User: The target is an insect protein N-terminal glutamine amidohydrolase: MSTNNDANLIIFPNIAECSYVSCYCEENVWKLCELVKKTHPRELSKCYAVFVSNDRRTVPLWRQKAGRDEDKLVIWDYHVFFMHNPSPHRCLVFDLDTTLPFPTYFHKYVTETFRSDHAVPPEHRRFFRVIPAETYLEEFSSDRRHMRRPDGSWIKPPPSYPPIQTAGKEIIIIKLFYE

The starting binder is a nanobody: QVQLVESGGGSVQAGGSLRLSCAASGNILDGWAVGWFRQAPGKEREGVAALTTSLGLPYYADSVKGRFTVSLDNAKNTVYLQMNSLKPEDTALYYCAAARIRSGYDPLEAEDYDYWGQGTQVTVSA

Predicted structure:
């Protein structure tokens, strides 16, 4: 039996209810996965955390709130966004850092955020790692060491909640991008 | 580690030009951002221009767009700030700064930079 919420569901209808801490996109997306598990558990298997980086860990992204120019360009070492893909023609991106709508259809999000691979040198072309939300919830642990200065101060204020610790295999920023 | 040495400051009449240099010791050519900041007396330090060293994509504060150009000479490991059409309000102590690129960094935010030069004075007279 199909339910009414399968065809038109917006899995996060109110961005203000989503956990957000600037510069901690991997944790923000983990919290989105946690919210889905609580509020729409049958949709969790259709959700993904998507990591984007490149060989140079120098990723141009357009349409970001932190961007300062007309095109809202930033250049980060990686980014993480949430994807809900309930059907082949419905693939929605929920990115808390974009100036694009929350959500945005996948093709529009990719075109506006990353533009063409021809717009960047070959060694800066983006690769994506798609992690099922269930796997992310079980295996991601916060490793906030990359956000610490040598004097122990924070580059950016961390989330007020404790670091995320899971019992599964570690998915941590240091291992994904720096080791 | 990275050490940064600014040079090229001085006095100039309004409408004039100066080129600042930031010579880096250490590798800043891959995965780094280099920025120029300035601080006028009694004001907070503000970002002026920045670029990522591997991509060479520049950022500019609105107050300097069209007048200032940031560039990199890979061979000399040196970042330049070409300042044209200078105004008295451009008078400040100019600093070069560098940081490894990180998720969420803001190229014109001083708190996002880890290594700093000692600064070079620019004075623009009316």
């Amino acid at each position: 039996m199909s339910t009414n919420n399968d065809a038109n569901l917006i899995i996060f209808p109110n961005i203000a209810e989503c956990s957000y801490v600037s510069c901690y996109c991997e944790e923000n997306v983990w919290k989105l996965c946690e919210l889905v598990k609580k509020t729409h558990p049958r949709e969790l298997s259709k959700c993904y955390a998507v990591f984007v980086s490149n060989d140079r860990r120098t990723v141009p992204l357009w349409r970001q709130k932190a961007g300062r120019d007309e095109d809202k360009l930033v250049i980060w070492d990686y980014h993480v966004f949430f994807m809900h893909n309930p059907s082949p023609h419905r693939c929605l991106v929920f990115d808390l850092d974009t100036t694009l709508p929350f959500p945005t259809y996948f093709h529009k999000y990719v075109t506006e955020t990353f533009r063409s691979d021809h717009a960047v040198p070959p060694e800066h072309r983006r690769f994506f790692r798609v992690i099922p939300a269930e796997t992310y919830l079980e295996e991601f642990s916060s490793d906030r060491r990359h956000m610490r200065r040598p004097d122990g101060s924070w580059i950016k204020p961390p989330p007020s909640y404790p670091p995320i610790q899971t019992a599964g295999k570690e998915i941590i920023i240091i291992k994904l991008f720096y080791e | 580690q990275v050490q940064l040495v600014e040079s090229g400051g001085g006095s100039v009449q309004a409408g004039g030009s100066l080129r600042l240099s930031c010579a880096a010791s250490g590798n800043i050519l891959d995965g780094w951002a280099v920025g120029w900041f300035r601080q006028a007396p009694g004001k907070e330090r503000e970002g002026v221009a920045a670029l990522t060293t591997s991509l060479g994509l520049p950022y500019y504060a609105d107050s300097v767009k069209g007048r200032f150009t940031v560039s990199l000479d890979n061979a000399k490991n040196t970042v330049y700030l070409q300042m044209n059409s200078l105004k008295p309000e451009d008078t400040a102590l100019y600093y070069c700064a560098a940081a490894r690129i990180r998720s969420g960094y803001d190229p014109l935010e001083a708190e996002d930079y880890d290594y700093w030069g000692q600064g070079t004075q620019v004075t623009v007279s009316a």

Where does it sit?

Model: It covers the target's strand residues Ile75 and Trp76, nearby loops bearing Cys23, Asp77 and Tyr78, and the helical His124. The nanobody's CDR2 and CDR3 meet over Ile75, while its acidic side chains pair with the target's Arg56, Arg68, Arg149 and Lys156. Nanobody numbering is sequential along the chain. All structures here are models, and every binding outcome is predicted from them rather than measured.

User: What does S103Q do?

Model: It gives a far better predicted binder, which becomes the current lead. In CDR3, Ser103 hydrogen-bonds to the target's Asp77 and the backbone of Tyr78. Glutamine gives up the latter bond but still touches Tyr78, and extends to Cys23, Cys25 and Trp76. It probably fills space that serine leaves empty.

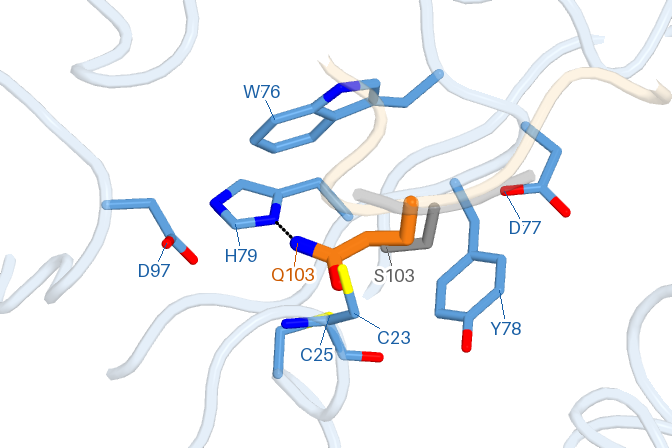
S103Q, with the old side chain in gray, the new one in orange, and target residues including Cys23, Cys25, Trp76 and Tyr78 in blue. Each close-up shows one of several predicted models, with close polar atoms joined by dashes; a bond that most other predictions lack is treated as absent in the text.

User: And G104P, next door?

Model: That is predicted to be strongly deleterious. Gly104 only grazes the target's Cys23 and Trp76. Proline presses against both, but the binder's Gln103 loses contact with Cys25, suggesting that the rigid ring distorts the loop.

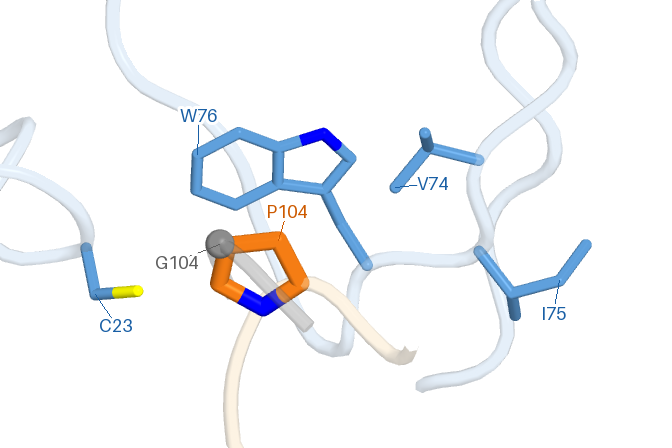
G104P beside the target's Cys23 and Trp76.

User: How does I101A fare?

Model: The variant is a poorer predicted binder. Ile101 in CDR3 rests against the target's Ile75, Trp76 and Asp77. Alanine no longer reaches Asp77 and presumably buries less hydrophobic surface.

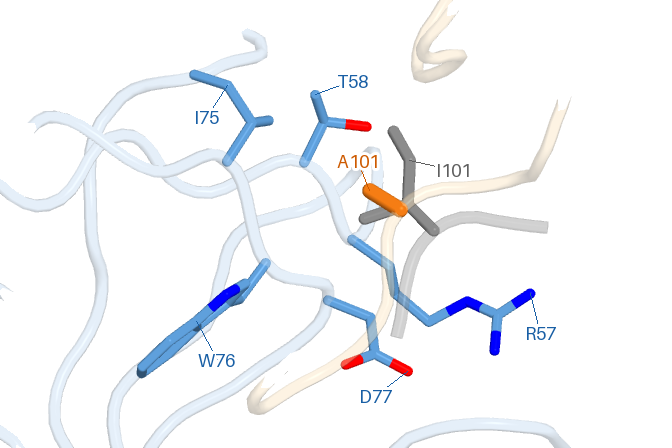
I101A with the target's Ile75, Trp76 and Asp77.

User: What about G104R?

Model: This replacement is predicted to be deleterious. Arginine reaches well beyond glycine, forming a salt bridge with the target's Asp97 and a hydrogen bond to Ser22. However, the binder's Ile101 loses Trp76 and Gln103 loses Cys25, so the new bonds may come at the neighbors' expense.

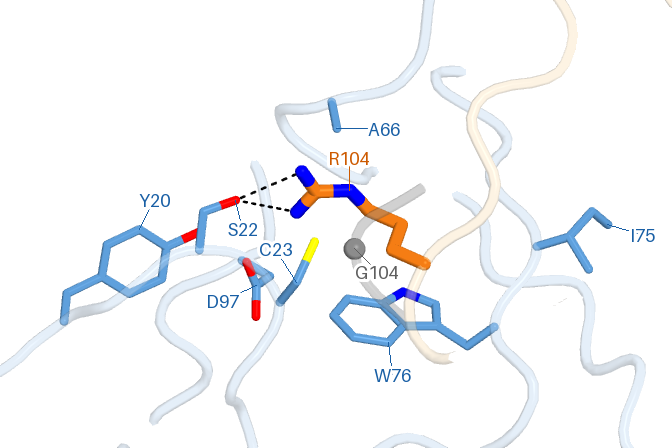
G104R among the target's Ser22, Cys23, Trp76 and Asp97.

User: And G104L?

Model: It makes a much poorer predicted binder. Leucine lies against the target's Ser22, Cys23 and Trp76 with no contacts lost elsewhere, so the contacts don't explain the result. The loop may need a backbone shape that glycine adopts most easily.

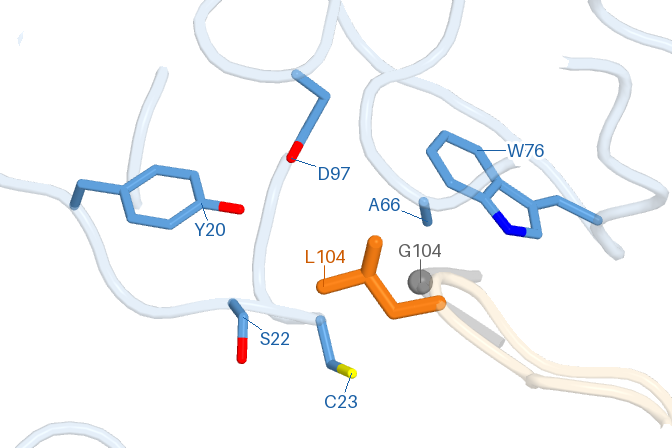
G104L near the target's Ser22, Cys23 and Trp76.

User: What happens with L108F?

Model: The change is predicted to be neutral, so the current lead keeps leucine. Either side chain at this CDR3 position leans on the target's Arg68. The salt bridge from the binder's Asp114 to Arg149 disappears at no evident net cost.

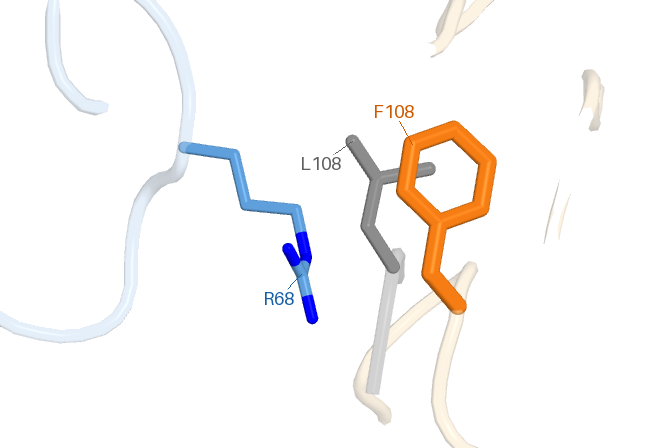
L108F next to the target's Arg68.

User: What about T52V in CDR2?

Model: It is predicted to be beneficial, and joins S103Q in the current lead. Both threonine and valine touch the target's Ile75, but valine has a methyl in place of the hydroxyl, which likely suits that nonpolar neighbor. The backbone of the binder's Gly31 also gains a hydrogen bond to Thr58.

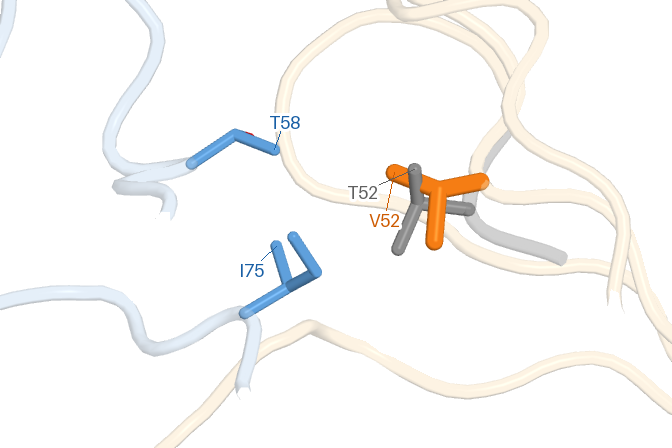
T52V with the target's Thr58 and Ile75.

User: How does G104D do?

Model: The result is a poorer predicted binder. Aspartate touches the target's Cys23 but finds no salt bridge. In the current lead, the binder's Gln103 hydrogen-bonds to the backbones of Cys23 and Cys25, and this variant loses those bonds. Every replacement of Gly104 fares worse, which points to limited room or a need for glycine's flexibility.

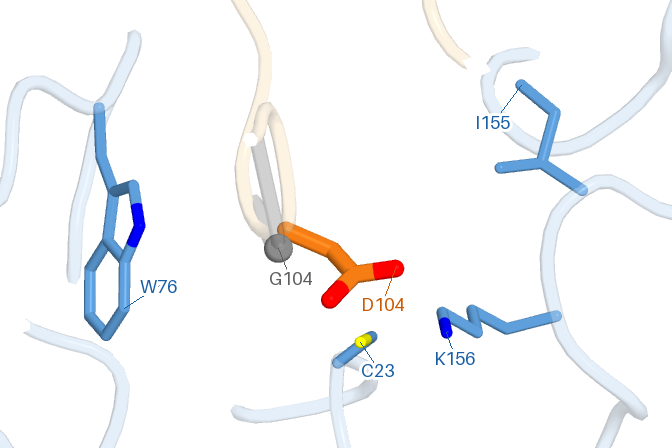
G104D near the target's Cys23, Trp76 and Lys156.

User: And L57Y?

Model: Predicted binding is about the same, and the replacement is not kept. Leu57 in CDR2 contacts the target's Ile75. Tyrosine preserves that and reaches Leu73 too, so the ring seems to fit without offering an advantage.

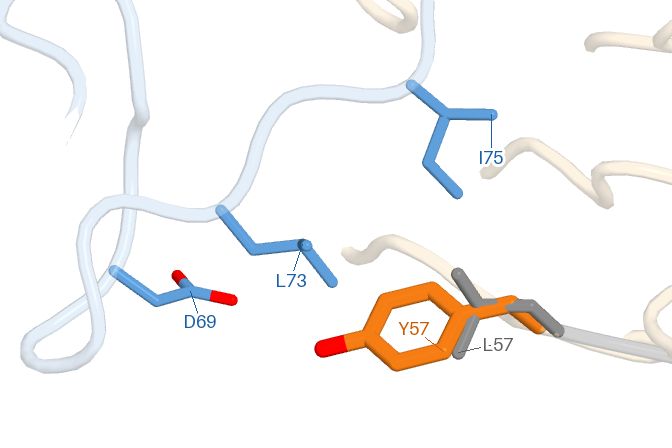
L57Y alongside the target's Leu73 and Ile75.

User: What does G31R do in CDR1?

Model: It is predicted to be neutral, and Gly31 stays. The backbone hydrogen bond to the target's Thr58 gives way to contact with Arg57. That extra contact may be offset by the lost bond and by bringing positive charges together.

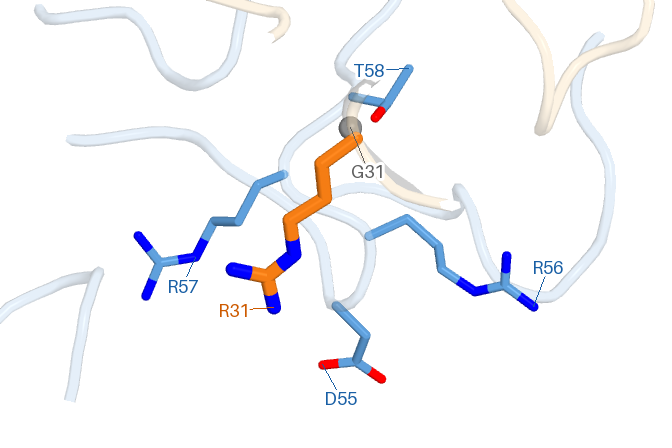
G31R near the target's Arg57 and Thr58.

User: How about S54R?

Model: This variant is a poorer predicted binder. Ser54 in CDR2 hydrogen-bonds to the target's His124, whereas arginine merely rests against it. The bond from the binder's Gly31 to Thr58 goes as well.

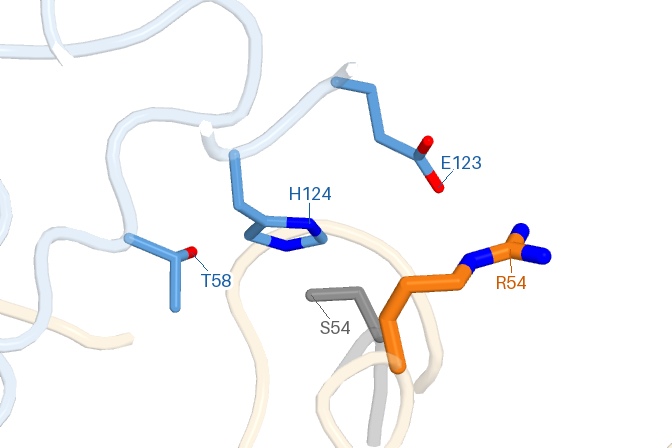
S54R with the target's Glu123 and His124.

User: And S54A?

Model: Alanine is also predicted to be deleterious. It hardly reaches the target's His124, and the Gly31 bond to Thr58 is again missing. Since larger and smaller side chains both fall short, serine's hydroxyl is probably what matters.

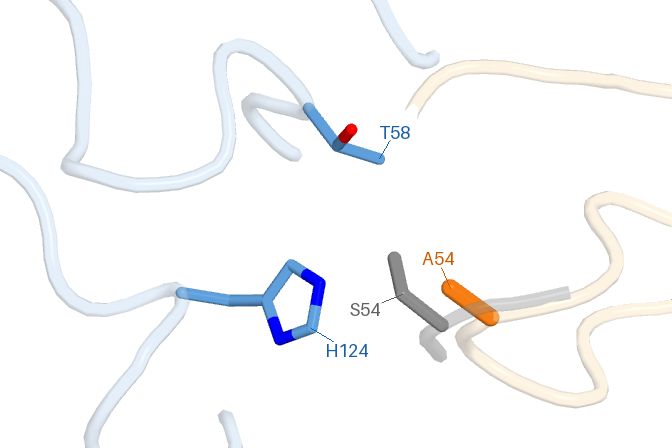
S54A with the target's Thr58 and His124.

User: What comes of V52I?

Model: Predicted binding is essentially unchanged, so the current lead retains valine. Isoleucine meets the target's Ile75 as valine does, and its extra carbon finds no new partner. Nonpolar character appears to count for more than this small difference in size.

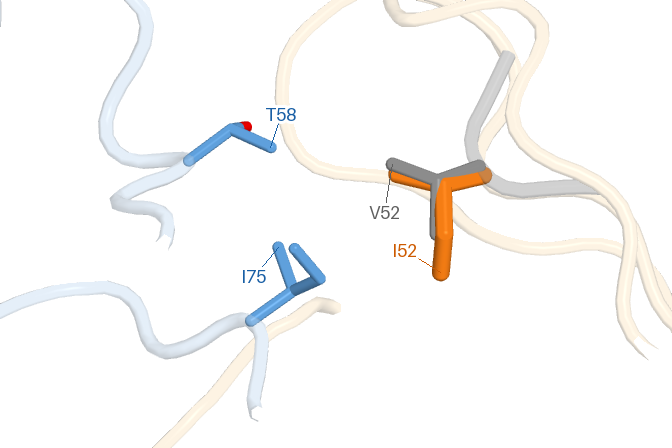
V52I beside the target's Thr58 and Ile75.

User: What about I101F?

Model: It is predicted to be highly deleterious. Phenylalanine keeps the target's Ile75 and reaches Thr58 but loses Trp76, while the binder's Val52 and Leu55 both lose Ile75. The ring likely crowds this cluster. With alanine also faring worse, the space seems matched to isoleucine.

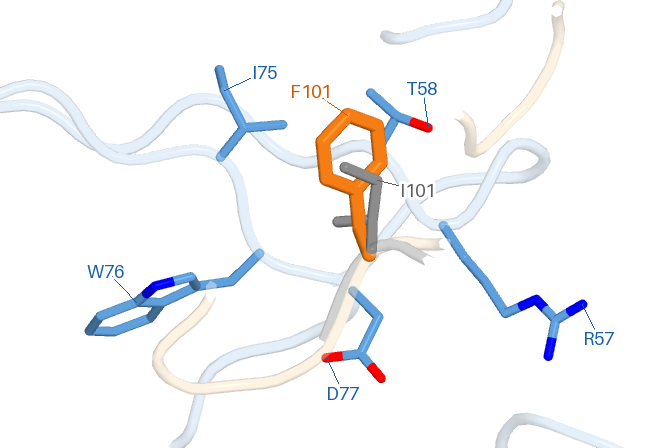
I101F among the target's Thr58, Ile75 and Trp76.

User: And Q103S, restoring the original serine?

Model: That yields a far poorer predicted binder. In the current lead, Gln103 hydrogen-bonds to the target's Glu26 and Tyr78 as well as the Cys23 and Cys25 backbones. Serine loses that network, keeping its backbone bond to Asp77 and touching Met147. The binder's Leu55 and Leu57 also slip off Ile75. Glutamine's reach and amide thus appear important with Val52 in place.

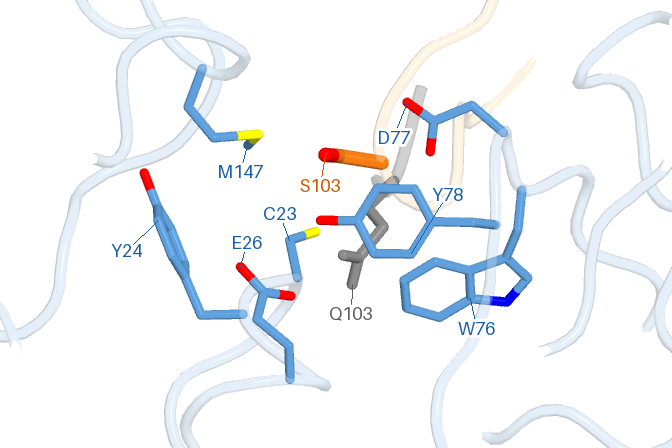
Q103S with the target's Cys23, Glu26, Asp77, Tyr78 and Met147.

User: How does R102P turn out?

Model: A large loss in binding is predicted. Arg102 in CDR3 touches the target's Ile155 and lies near the like-charged Arg149. Proline keeps the contact and removes the charge, but the binder's Gln103 loses its hydrogen bonds to Cys23, Cys25 and Glu26. The constrained backbone probably misplaces the glutamine.

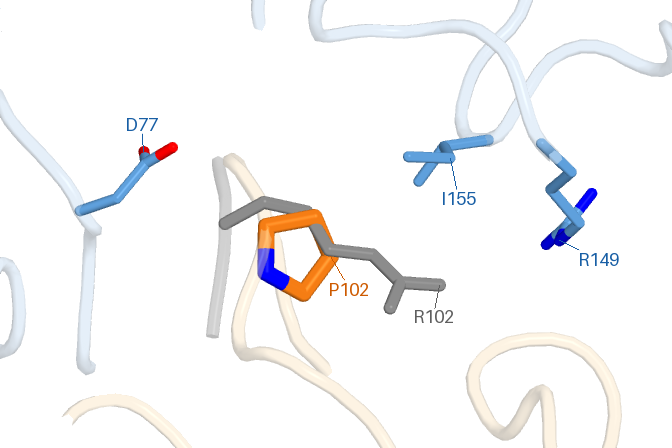
R102P near the target's Arg149 and Ile155.

User: Which design comes out best overall?

Model: The T52V/S103Q nanobody is a far better predicted binder than the start, and its interface is modeled with confidence. Its sequence is: QVQLVESGGGSVQAGGSLRLSCAASGNILDGWAVGWFRQAPGKEREGVAALVTSLGLPYYADSVKGRFTVSLDNAKNTVYLQMNSLKPEDTALYYCAAARIRQGYDPLEAEDYDYWGQGTQVTVSA

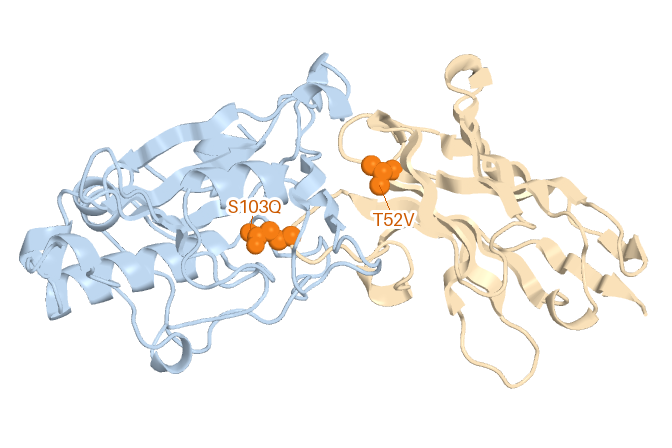
The whole final complex, with the target in pale blue, the binder in pale orange, and the changed side chains Val52 and Gln103 as orange spheres.

User: So what does this target want from a binder?

Model: Above all, the predictions favor glutamine at binder position 103, long and polar enough to bond with the target's Cys23, Cys25, Glu26 and Tyr78. Beside it they favor glycine at 104, where added side chains fare worse even when they make new contacts.

Around the target's Ile75, they favor a snug aliphatic cluster, with isoleucine at binder position 101 and valine or isoleucine at 52, accompanied by Leu55 and Leu57. The binder's Ser54 supplies a hydroxyl for His124. Its Asp30, Asp106 and Asp112 pair with the target's Arg56, Arg68 and Lys156, though no replacement tests their worth.

Binder positions 31, 57 and 108 accept the larger residues tried without predicted gain. The predictions argue against proline at 102 or 104, alanine or phenylalanine at 101, losing the hydroxyl at 54, and shortening Gln103 to serine.